Designing an antibody against a CsbD family protein

The target is a small CsbD family protein from Sphingobacterium, or possibly one domain of it. The binder is an antibody Fv with a heavy chain (HC) and a light chain (LC).

Target sequence: MESQDFNFKGKWDVVKERIREEFPDIPEEDFNYQEGKEEDVYGRFQQRFGKSRQEIQDWFNRLDKR

Starting design: VH: QVQLVQSGAEVKKPGSSVKVSCKASGGTSNSLNVSWVRQAPGQGLEWMGWILSIFDEINYAQKFQGRVIITADESSNTAYMELNSLKSEDTAVYYCAKYRVTVLPDGTIKILPESEIWGQGTMVTVSS VL: DIVLTQTPLSLPVSLGDQASISCRSSQSLLNSDGNNYLHWYLQKPGQSPKLLIYKASNRASGVPDRFSGSGSGTDFTLKISRVEAEDLGVYFCSQSVNISYRTFGAGTKLELK

Computed backbone of the complex, before any changes:
């Protein structure tokens, strides 16, 4: 299965709000995103949820489809 | 104000299956973190399993493993519980309950029980 | 599995009495975050269960202060300081220490003498 990159530029605002609604206790700084710094977002979420980068990417893509 | 409305009562024969629906309305989130609990007449509460739709994670109580299928359709905000190979002892009121979850600093995920909302219950009667 | 044992199973009272219900767990319900994941519910006839106390001692929204919960680890108590008619029904303890499964106590029926 080829993984699809998550479209931060187009989709992050929607996906981050879904995550905030479910997990209101996640610090605001974990959601900080700058173009070109996508790996920083992945790294914070990997640490927070104990998941691989691929698992987080797949999760973001699933949240976007909803 | 979130509400859970369950499908109507059903009468089933032994060996058949039942699928109970649980529709969430009035909420702002598409996530369906739903637990299923049953209660036989005059008996206590028995947890059957749940779905955490935010993670695409499903867990079944061991007693029901292999007979129960729990699903969620986020587009319709509806969760389902299907119980197969029905027996007379499956006669019960089946409840759905919706929860929010939280993530602890160590990555552990917990239910937020104070966020709990219950459906009205669905009576399923299994008789010949 | 975590087994919850409630005592008594039936508790006859008069209105105005103090009532006390025990829930004992086969395993500790104390999480590393310092919280006990033990919850109390009331189910009135013909109704869904209603949360009263969560995480051992926190009253849910709208629950009167005559309800209190205490305990830690394996031994938990629900107290009602002055029983009112609306308090009659079946009380359950429940645990959610592991997100993979929940269990419930068998219930305690609070009923008039």
């Amino acid at each position: 299965m080829e993984s699809q990159d998550f479209n931060f530029k187009g989709k992050w605002d929607v996906v981050k709000e879904r995550i905030r609604e479910e997990f209101p206790d996640i610090p605001e700084e974990d959601f900080n995103y700058q173009e070109g710094k996508e790996e920083d977002v992945y790294g914070r979420f990997q640490q927070r949820f104990g998941k691989s980068r691929q698992e987080i990417q797949d999760w973001f893509n699933r949240l976007d489809k909803r | 104000q979130v509400q859970l409305v369950q499908s109507g009562a059903e009468v089933k024969k032994p060996g058949s299956s039942v699928k109970v629906s649980c529709k969430a309305s009035g909420g702002t989130s598409n996530s369906l973190n739903v637990s299923w609990v049953r209660q036989a007449p005059g008996q206590g509460l028995e947890w059957m399993g749940w779905i955490l739709s935010i993670f695409d994670e499903i867990n079944y109580a061991q007693k029901f493993q292999g007979r129960v299928i729990i699903t969620a359709d986020e587009s319709s905000n509806t969760a389902y519980m299907e119980l197969n190979s029905l027996k007379s002892e499956d006669t019960a009121v089946y409840y759905c309950a919706k929860y929010r979850v939280t993530v602890l600093p160590d990555g552990t995920i917990k239910i937020l029980p104070e966020s709990e909302i219950w459906g009205q219950g669905t009576m399923v009667t299994v008789s010949s | 599995d975590i087994v919850l044992t409630q005592t008594p199973l039936s508790l006859p009272v008069s209105l105005g009495d103090q009532a006390s219900i025990s829930c004992r767990s086969s395993q500790s319900l104390l999480n590393s975050d310092g919280n006990n994941y033990l919850h109390w519910y009331l189910q009135k006839p013909g109704q869904s269960p209603k949360l009263l106390i969560y995480k051992a001692s926190n009253r849910a929204s709208g629950v009167p202060d005559r309800f209190s919960g205490s305990g830690s680890g394996t031994d938990f108590t629900l107290k009602i300081s002055r029983v009112e008619a609306e308090d009659l029904g079946v009380y359950f303890c429940s645990q959610s220490v592991n997100i993979s499964y929940r269990t419930f106590g068998a219930g305690t029926k609070l009923e008039l003498k």

The site spans several helical stretches of the target and their adjoining loops. It mixes hydrophobic residues (Phe23, Pro24, Ile26, Phe49, Trp59, Leu63) with acidic ones (Glu21, Glu22, Asp25) and basic ones (Arg18, Arg48, Arg62, Arg66).

Every structure and binding effect described here is predicted by computation, not measured. Residues are numbered sequentially along each chain, without an antibody numbering scheme. Each mutant is made from, and compared with, the best design so far, called the baseline.

1. HC T28M, in CDR-H1, comes out about level with the starting design. Methionine offers a longer, more hydrophobic side chain than threonine, but neither version can be placed reliably on the target, so there are no contacts to compare. The starting design remains the baseline.

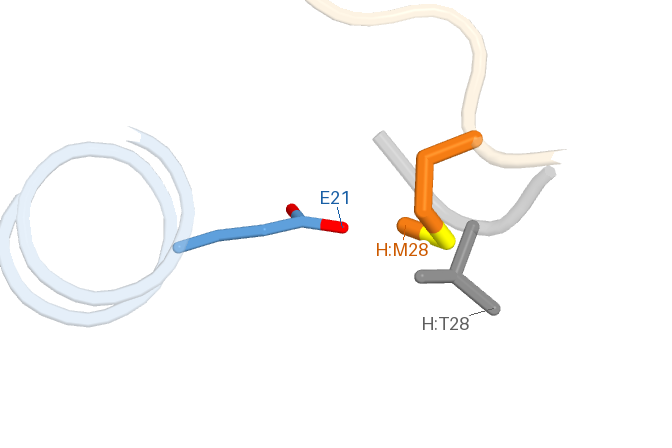
HC T28M is shown with target Glu21, with the old side chain in gray, the new one in orange and the target residue in blue. The close-ups each come from a single predicted structure, whose polar contacts are dashed; only those that persist from model to model count as bonds in the text.

2. HC S29N makes no appreciable difference in silico. This CDR-H1 position stays polar and neutral as its hydroxyl gives way to an amide, and the antibody's placement stays uncertain. HC Ser29 is kept.

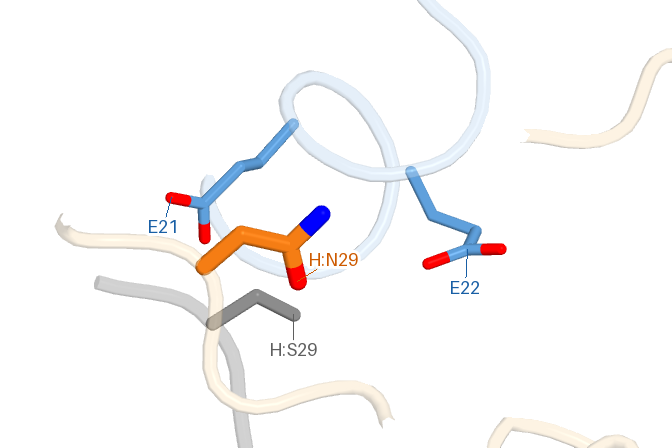
HC S29N is shown with target Glu21 and Glu22.

3. HC D56E, in CDR-H2, roughly ties with the baseline. Glutamate carries the same negative charge one carbon farther out, but no dependable model of the complex emerges with the extra reach. HC Asp56 stays.

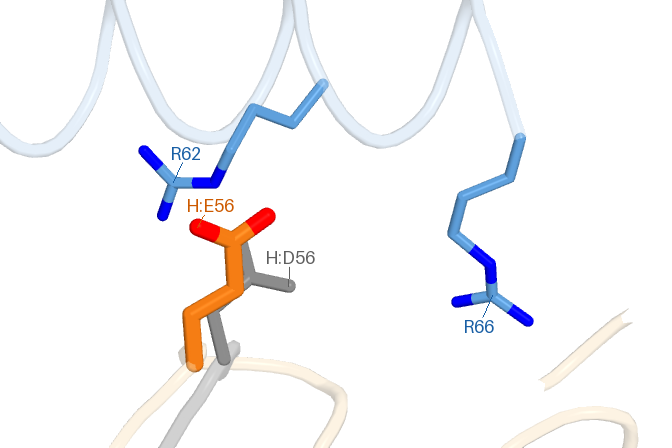
HC D56E is shown with target Arg62 and Arg66.

4. HC S29D is about even by the score. It adds a negative charge to CDR-H1, yet how the loop meets the target is still unresolved, and the change is dropped.

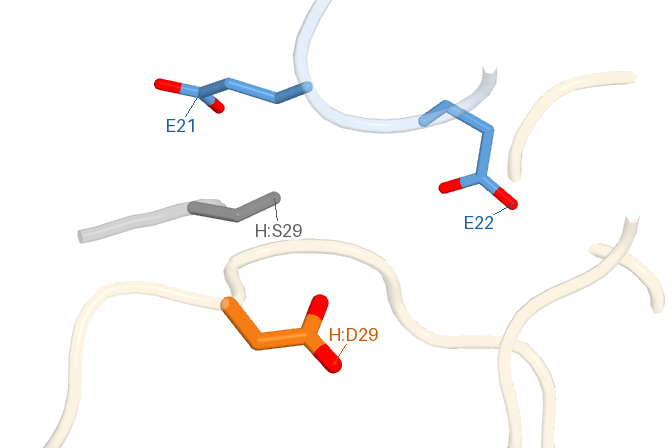
HC S29D is shown with target Glu21 and Glu22.

5. HC N30D brings neither a predicted gain nor a loss. Aspartate is nearly the same shape as asparagine, so the change mainly alters the charge of CDR-H1. Neither version has trustworthy contacts, and the baseline stands.

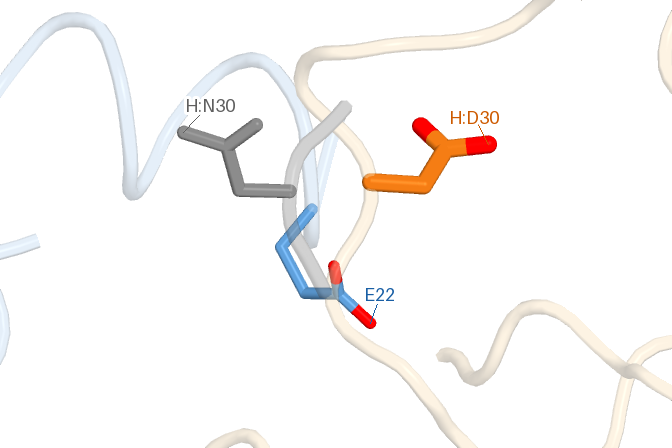
HC N30D is shown with target Glu22, with the old binder laid onto the new pose.

6. HC N30R outperforms the baseline in silico. With asparagine at this CDR-H1 position the antibody has no settled placement, whereas with arginine its contacts can be interpreted. They do not explain the gain, however: HC Arg30 lies near target Arg18, and two positive charges would ordinarily repel. This mutant becomes the baseline.

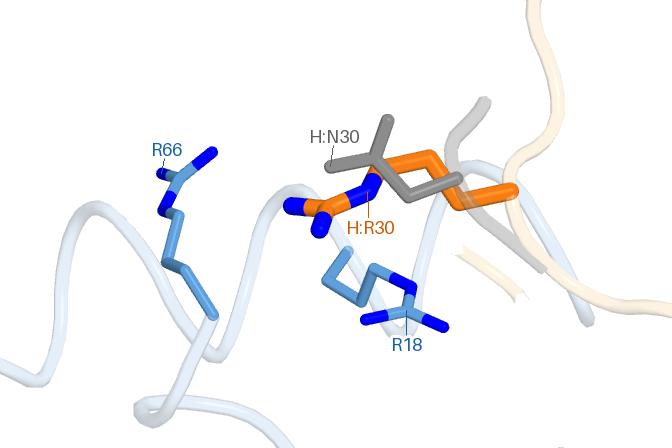
HC N30R is shown with target Arg18 and Arg66.

7. HC V103R, in CDR-H3, is a predicted loss. The valine nestles against target Phe23, Arg48 and Phe49, and with arginine in its place the complex can no longer be modelled with confidence. A long, positive side chain is probably a poor match for two aromatic rings and another arginine. HC Val103 is retained.

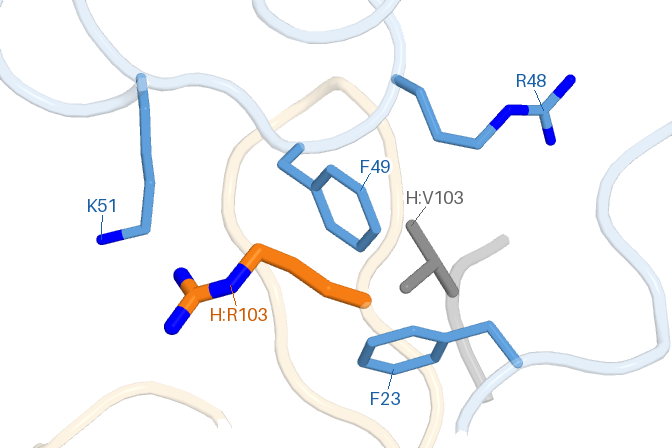
HC V103R is shown with target Phe23, Arg48, Phe49 and Lys51.

8. HC T102V performs much like the baseline. The change replaces a hydroxyl with a methyl group while preserving the branched shape of this CDR-H3 residue. Both side chains only graze target Asp25, which may be why polarity matters so little in this comparison. The threonine stays.

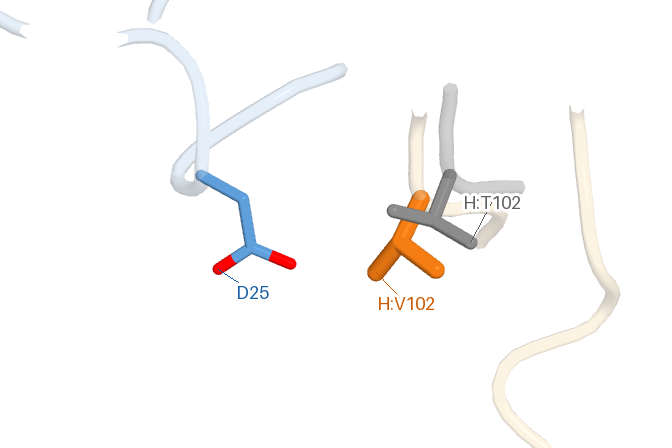
HC T102V is shown with target Asp25.

9. HC G107S, also in CDR-H3, is superior by the score. Glycine merely brushes target Arg48 and Phe49. Serine rests against Phe49 and forms hydrogen bonds to the target backbone at Gln47, Arg48 and Gly50, where a helix gives way to a loop. Backbone carbonyls at the end of a helix often lack partners, so a side chain that donates a hydrogen bond plausibly suits this spot. The change joins HC N30R in the baseline.

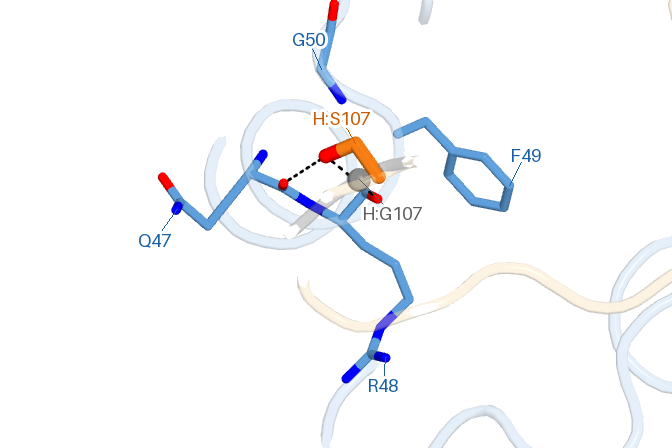
HC G107S is shown with target Gln47, Arg48, Phe49 and Gly50.

10. HC I54N, in CDR-H2, underperforms in silico. Isoleucine lies against target Glu22, Phe23 and Leu63, while its backbone hydrogen-bonds to Trp59 and Arg66. Asparagine touches target Phe23 and Trp59, and its backbone bonds to Arg62 instead. HC Arg30 gains contact with target Arg66, but that residue loses its hydrogen bond to the HC Ser53 backbone and its salt bridge to HC Asp56. HC Phe55 also leaves target Phe23. The hydrophobic isoleucine seems to seat the whole loop, and it is kept.

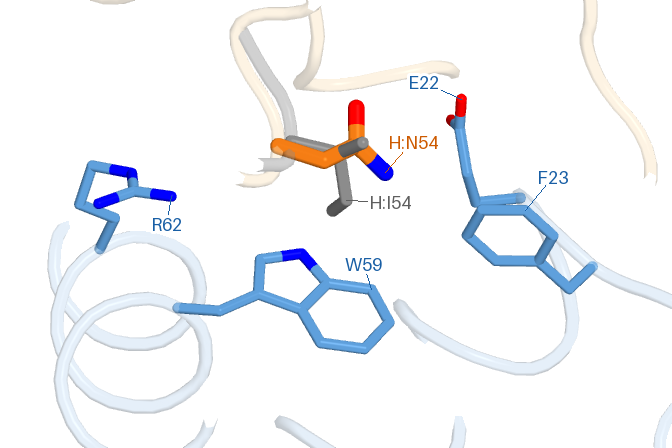
HC I54N is shown with target Glu22, Phe23, Trp59 and Arg62, with the old binder laid onto the new pose.

11. HC S29R leaves the prediction essentially unchanged. Serine's hydrogen bond to target Glu22 is replaced by one from arginine to the backbone of target Glu21, and HC Arg100 picks up a contact with target Pro24. This looks like an even trade, so HC Ser29 remains.

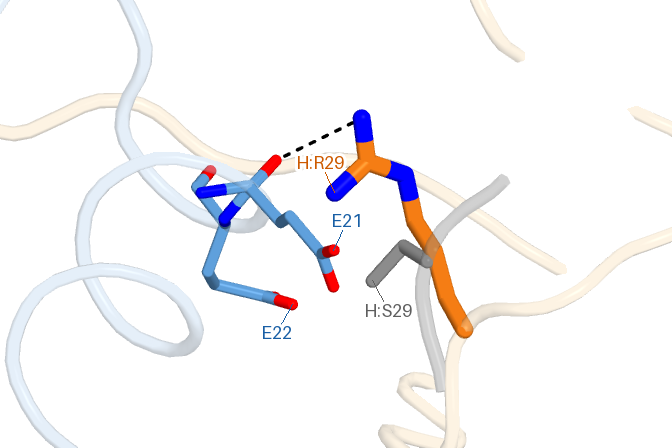
HC S29R is shown with target Glu21 and Glu22.

12. HC I54Y is inferior by the score. Tyrosine keeps isoleucine's contacts with target Glu22 and Leu63 and leans on Trp59 and Arg66, but it gives up Phe23, and its backbone hydrogen bonding moves to Arg62. HC Ser53 again loses its backbone bond to target Arg66, HC Phe55 again leaves target Phe23, and HC Asp56 loses its salt bridge with target Arg62. Since a small polar residue and a large aromatic one disturb the loop similarly, shape probably matters alongside hydrophobicity. HC Ile54 stays.

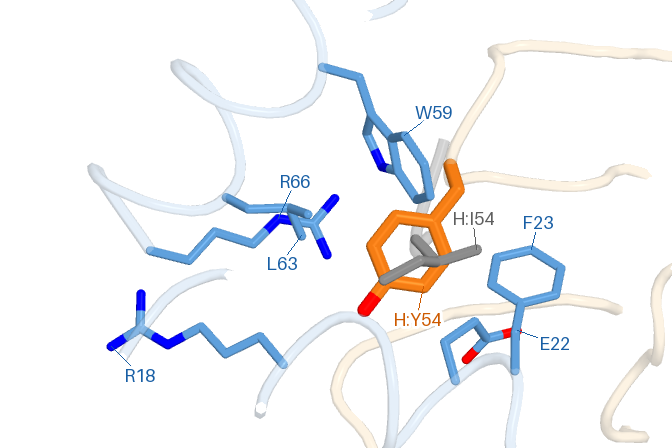
HC I54Y is shown with target Arg18, Glu22, Phe23, Trp59, Leu63 and Arg66.

13. HC V103W gives a predicted loss. Tryptophan still meets target Phe23 and Phe49 and adds a hydrogen bond to the Phe49 backbone, but valine's contact with Arg48 disappears. In CDR-H2, HC Phe55 reaches target Ile56, while HC Ser53 loses its backbone bond to target Arg66. HC Ile54 loses both its contact with target Glu22 and its backbone bond to Trp59. The bulky ring apparently fits at the expense of another loop, and valine is kept.

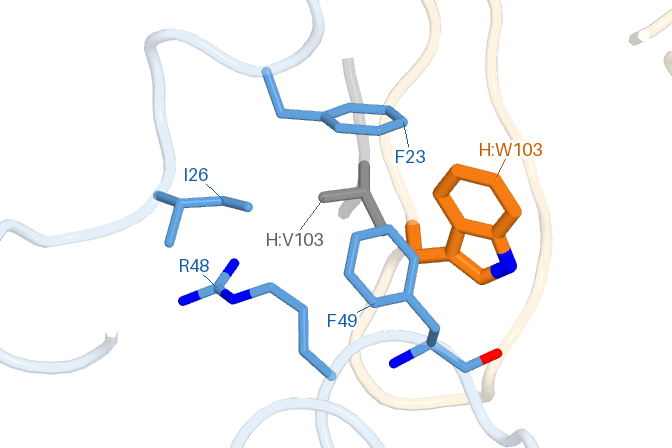
HC V103W is shown with target Phe23, Ile26, Arg48 and Phe49.

14. HC V101L, in CDR-H3, outperforms the baseline in silico by a wide margin. Valine sits against target Glu22 and Phe23. Leucine keeps the Phe23 contact, and its backbone now hydrogen-bonds to the backbone of Glu22. HC Arg100 gains contact with target Glu21, and HC Ser31 switches its hydrogen bond from target Glu22 to Arg18 while resting against Glu22. The HC Ser53 backbone bond to target Arg66 is lost, so that bond is evidently dispensable. Leucine branches farther from the main chain than valine, which may let the backbones pair while preserving the hydrophobic contact. The change is carried forward.

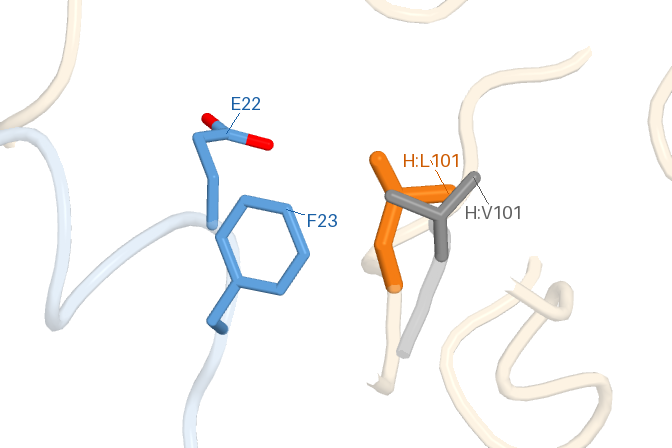
HC V101L is shown with target Glu22 and Phe23.

15. HC S31H, in CDR-H1, is on a par with the new baseline. Histidine lies against target Arg18 and Glu22 but lacks serine's hydrogen bond to Arg18, and the framework residue HC Glu74 loses its salt bridge to that arginine. The ring's broader contact may offset these losses. HC Ser31 is retained.

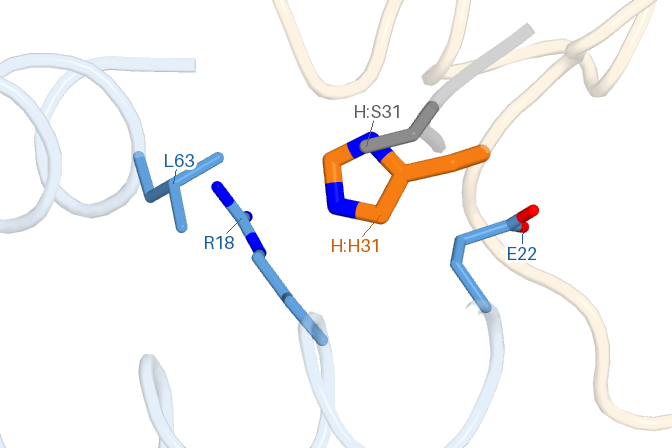
HC S31H is shown with target Arg18, Glu22 and Leu63.

16. HC S107K is roughly neutral by the score. In this baseline, serine bonds to the target backbone at Arg48 and Gly50 and touches Phe49. Lysine bonds to the backbone at Gln47 and lies along Phe49 and Gly50. Both can donate a hydrogen bond to the helix end, which suggests that this ability counts for more than length. The serine stays.

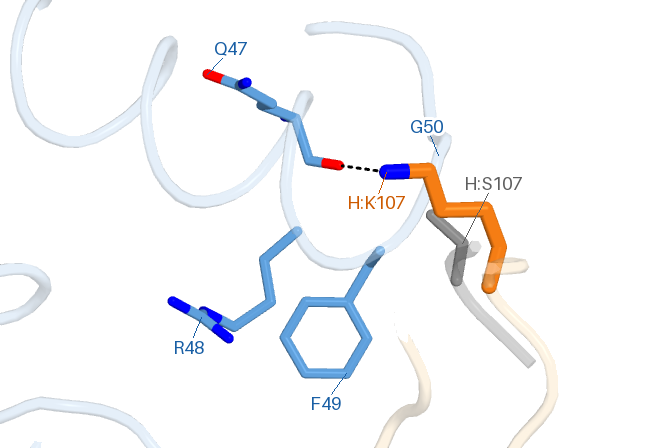
HC S107K is shown with target Gln47, Arg48, Phe49 and Gly50.

The best design overall is HC N30R/V101L/G107S, with the LC unchanged. It is far superior to the starting design by the score, and its interface is modelled with confidence.

Final design: VH: QVQLVQSGAEVKKPGSSVKVSCKASGGTSRSLNVSWVRQAPGQGLEWMGWILSIFDEINYAQKFQGRVIITADESSNTAYMELNSLKSEDTAVYYCAKYRLTVLPDSTIKILPESEIWGQGTMVTVSS VL: DIVLTQTPLSLPVSLGDQASISCRSSQSLLNSDGNNYLHWYLQKPGQSPKLLIYKASNRASGVPDRFSGSGSGTDFTLKISRVEAEDLGVYFCSQSVNISYRTFGAGTKLELK

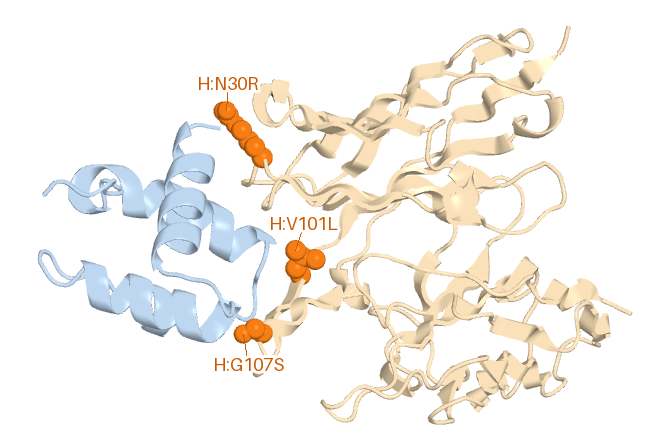
The whole final complex is shown with the target in pale blue, the binder in pale orange and the side chains that differ from the start as orange spheres.

The predictions favor an interface carried by the HC, with moderately sized aliphatic side chains on the target's hydrophobic residues. HC Leu101 meets target Phe23 and pairs with the Glu22 backbone, while HC Val103 fits among target Phe23, Ile26, Arg48 and Phe49. HC Ile54 covers target Trp59 and Leu63, beside the aromatic HC Phe55 on Phe23 and Trp59. At HC position 107, a hydrogen-bond donor for the target backbone is preferred to glycine, with serine and lysine doing about equally well.

Modelled salt bridges surround this core, linking HC Lys98 to target Glu22, HC Arg100 to Glu21, HC Asp56 to Arg62 and HC Glu74 to Arg18. Arginine is favored at HC position 30, where it ends up against target Arg18 and Arg66, although the reason is unclear. HC positions 29, 31 and 102 tolerate the changes tried without benefiting from them.

The predictions argue against positive charge or a bulky ring at HC position 103, and against a small polar or large aromatic residue at HC position 54. At these positions they favor compact, branched hydrophobic side chains, which appear to fit the target while leaving the neighboring contacts in place.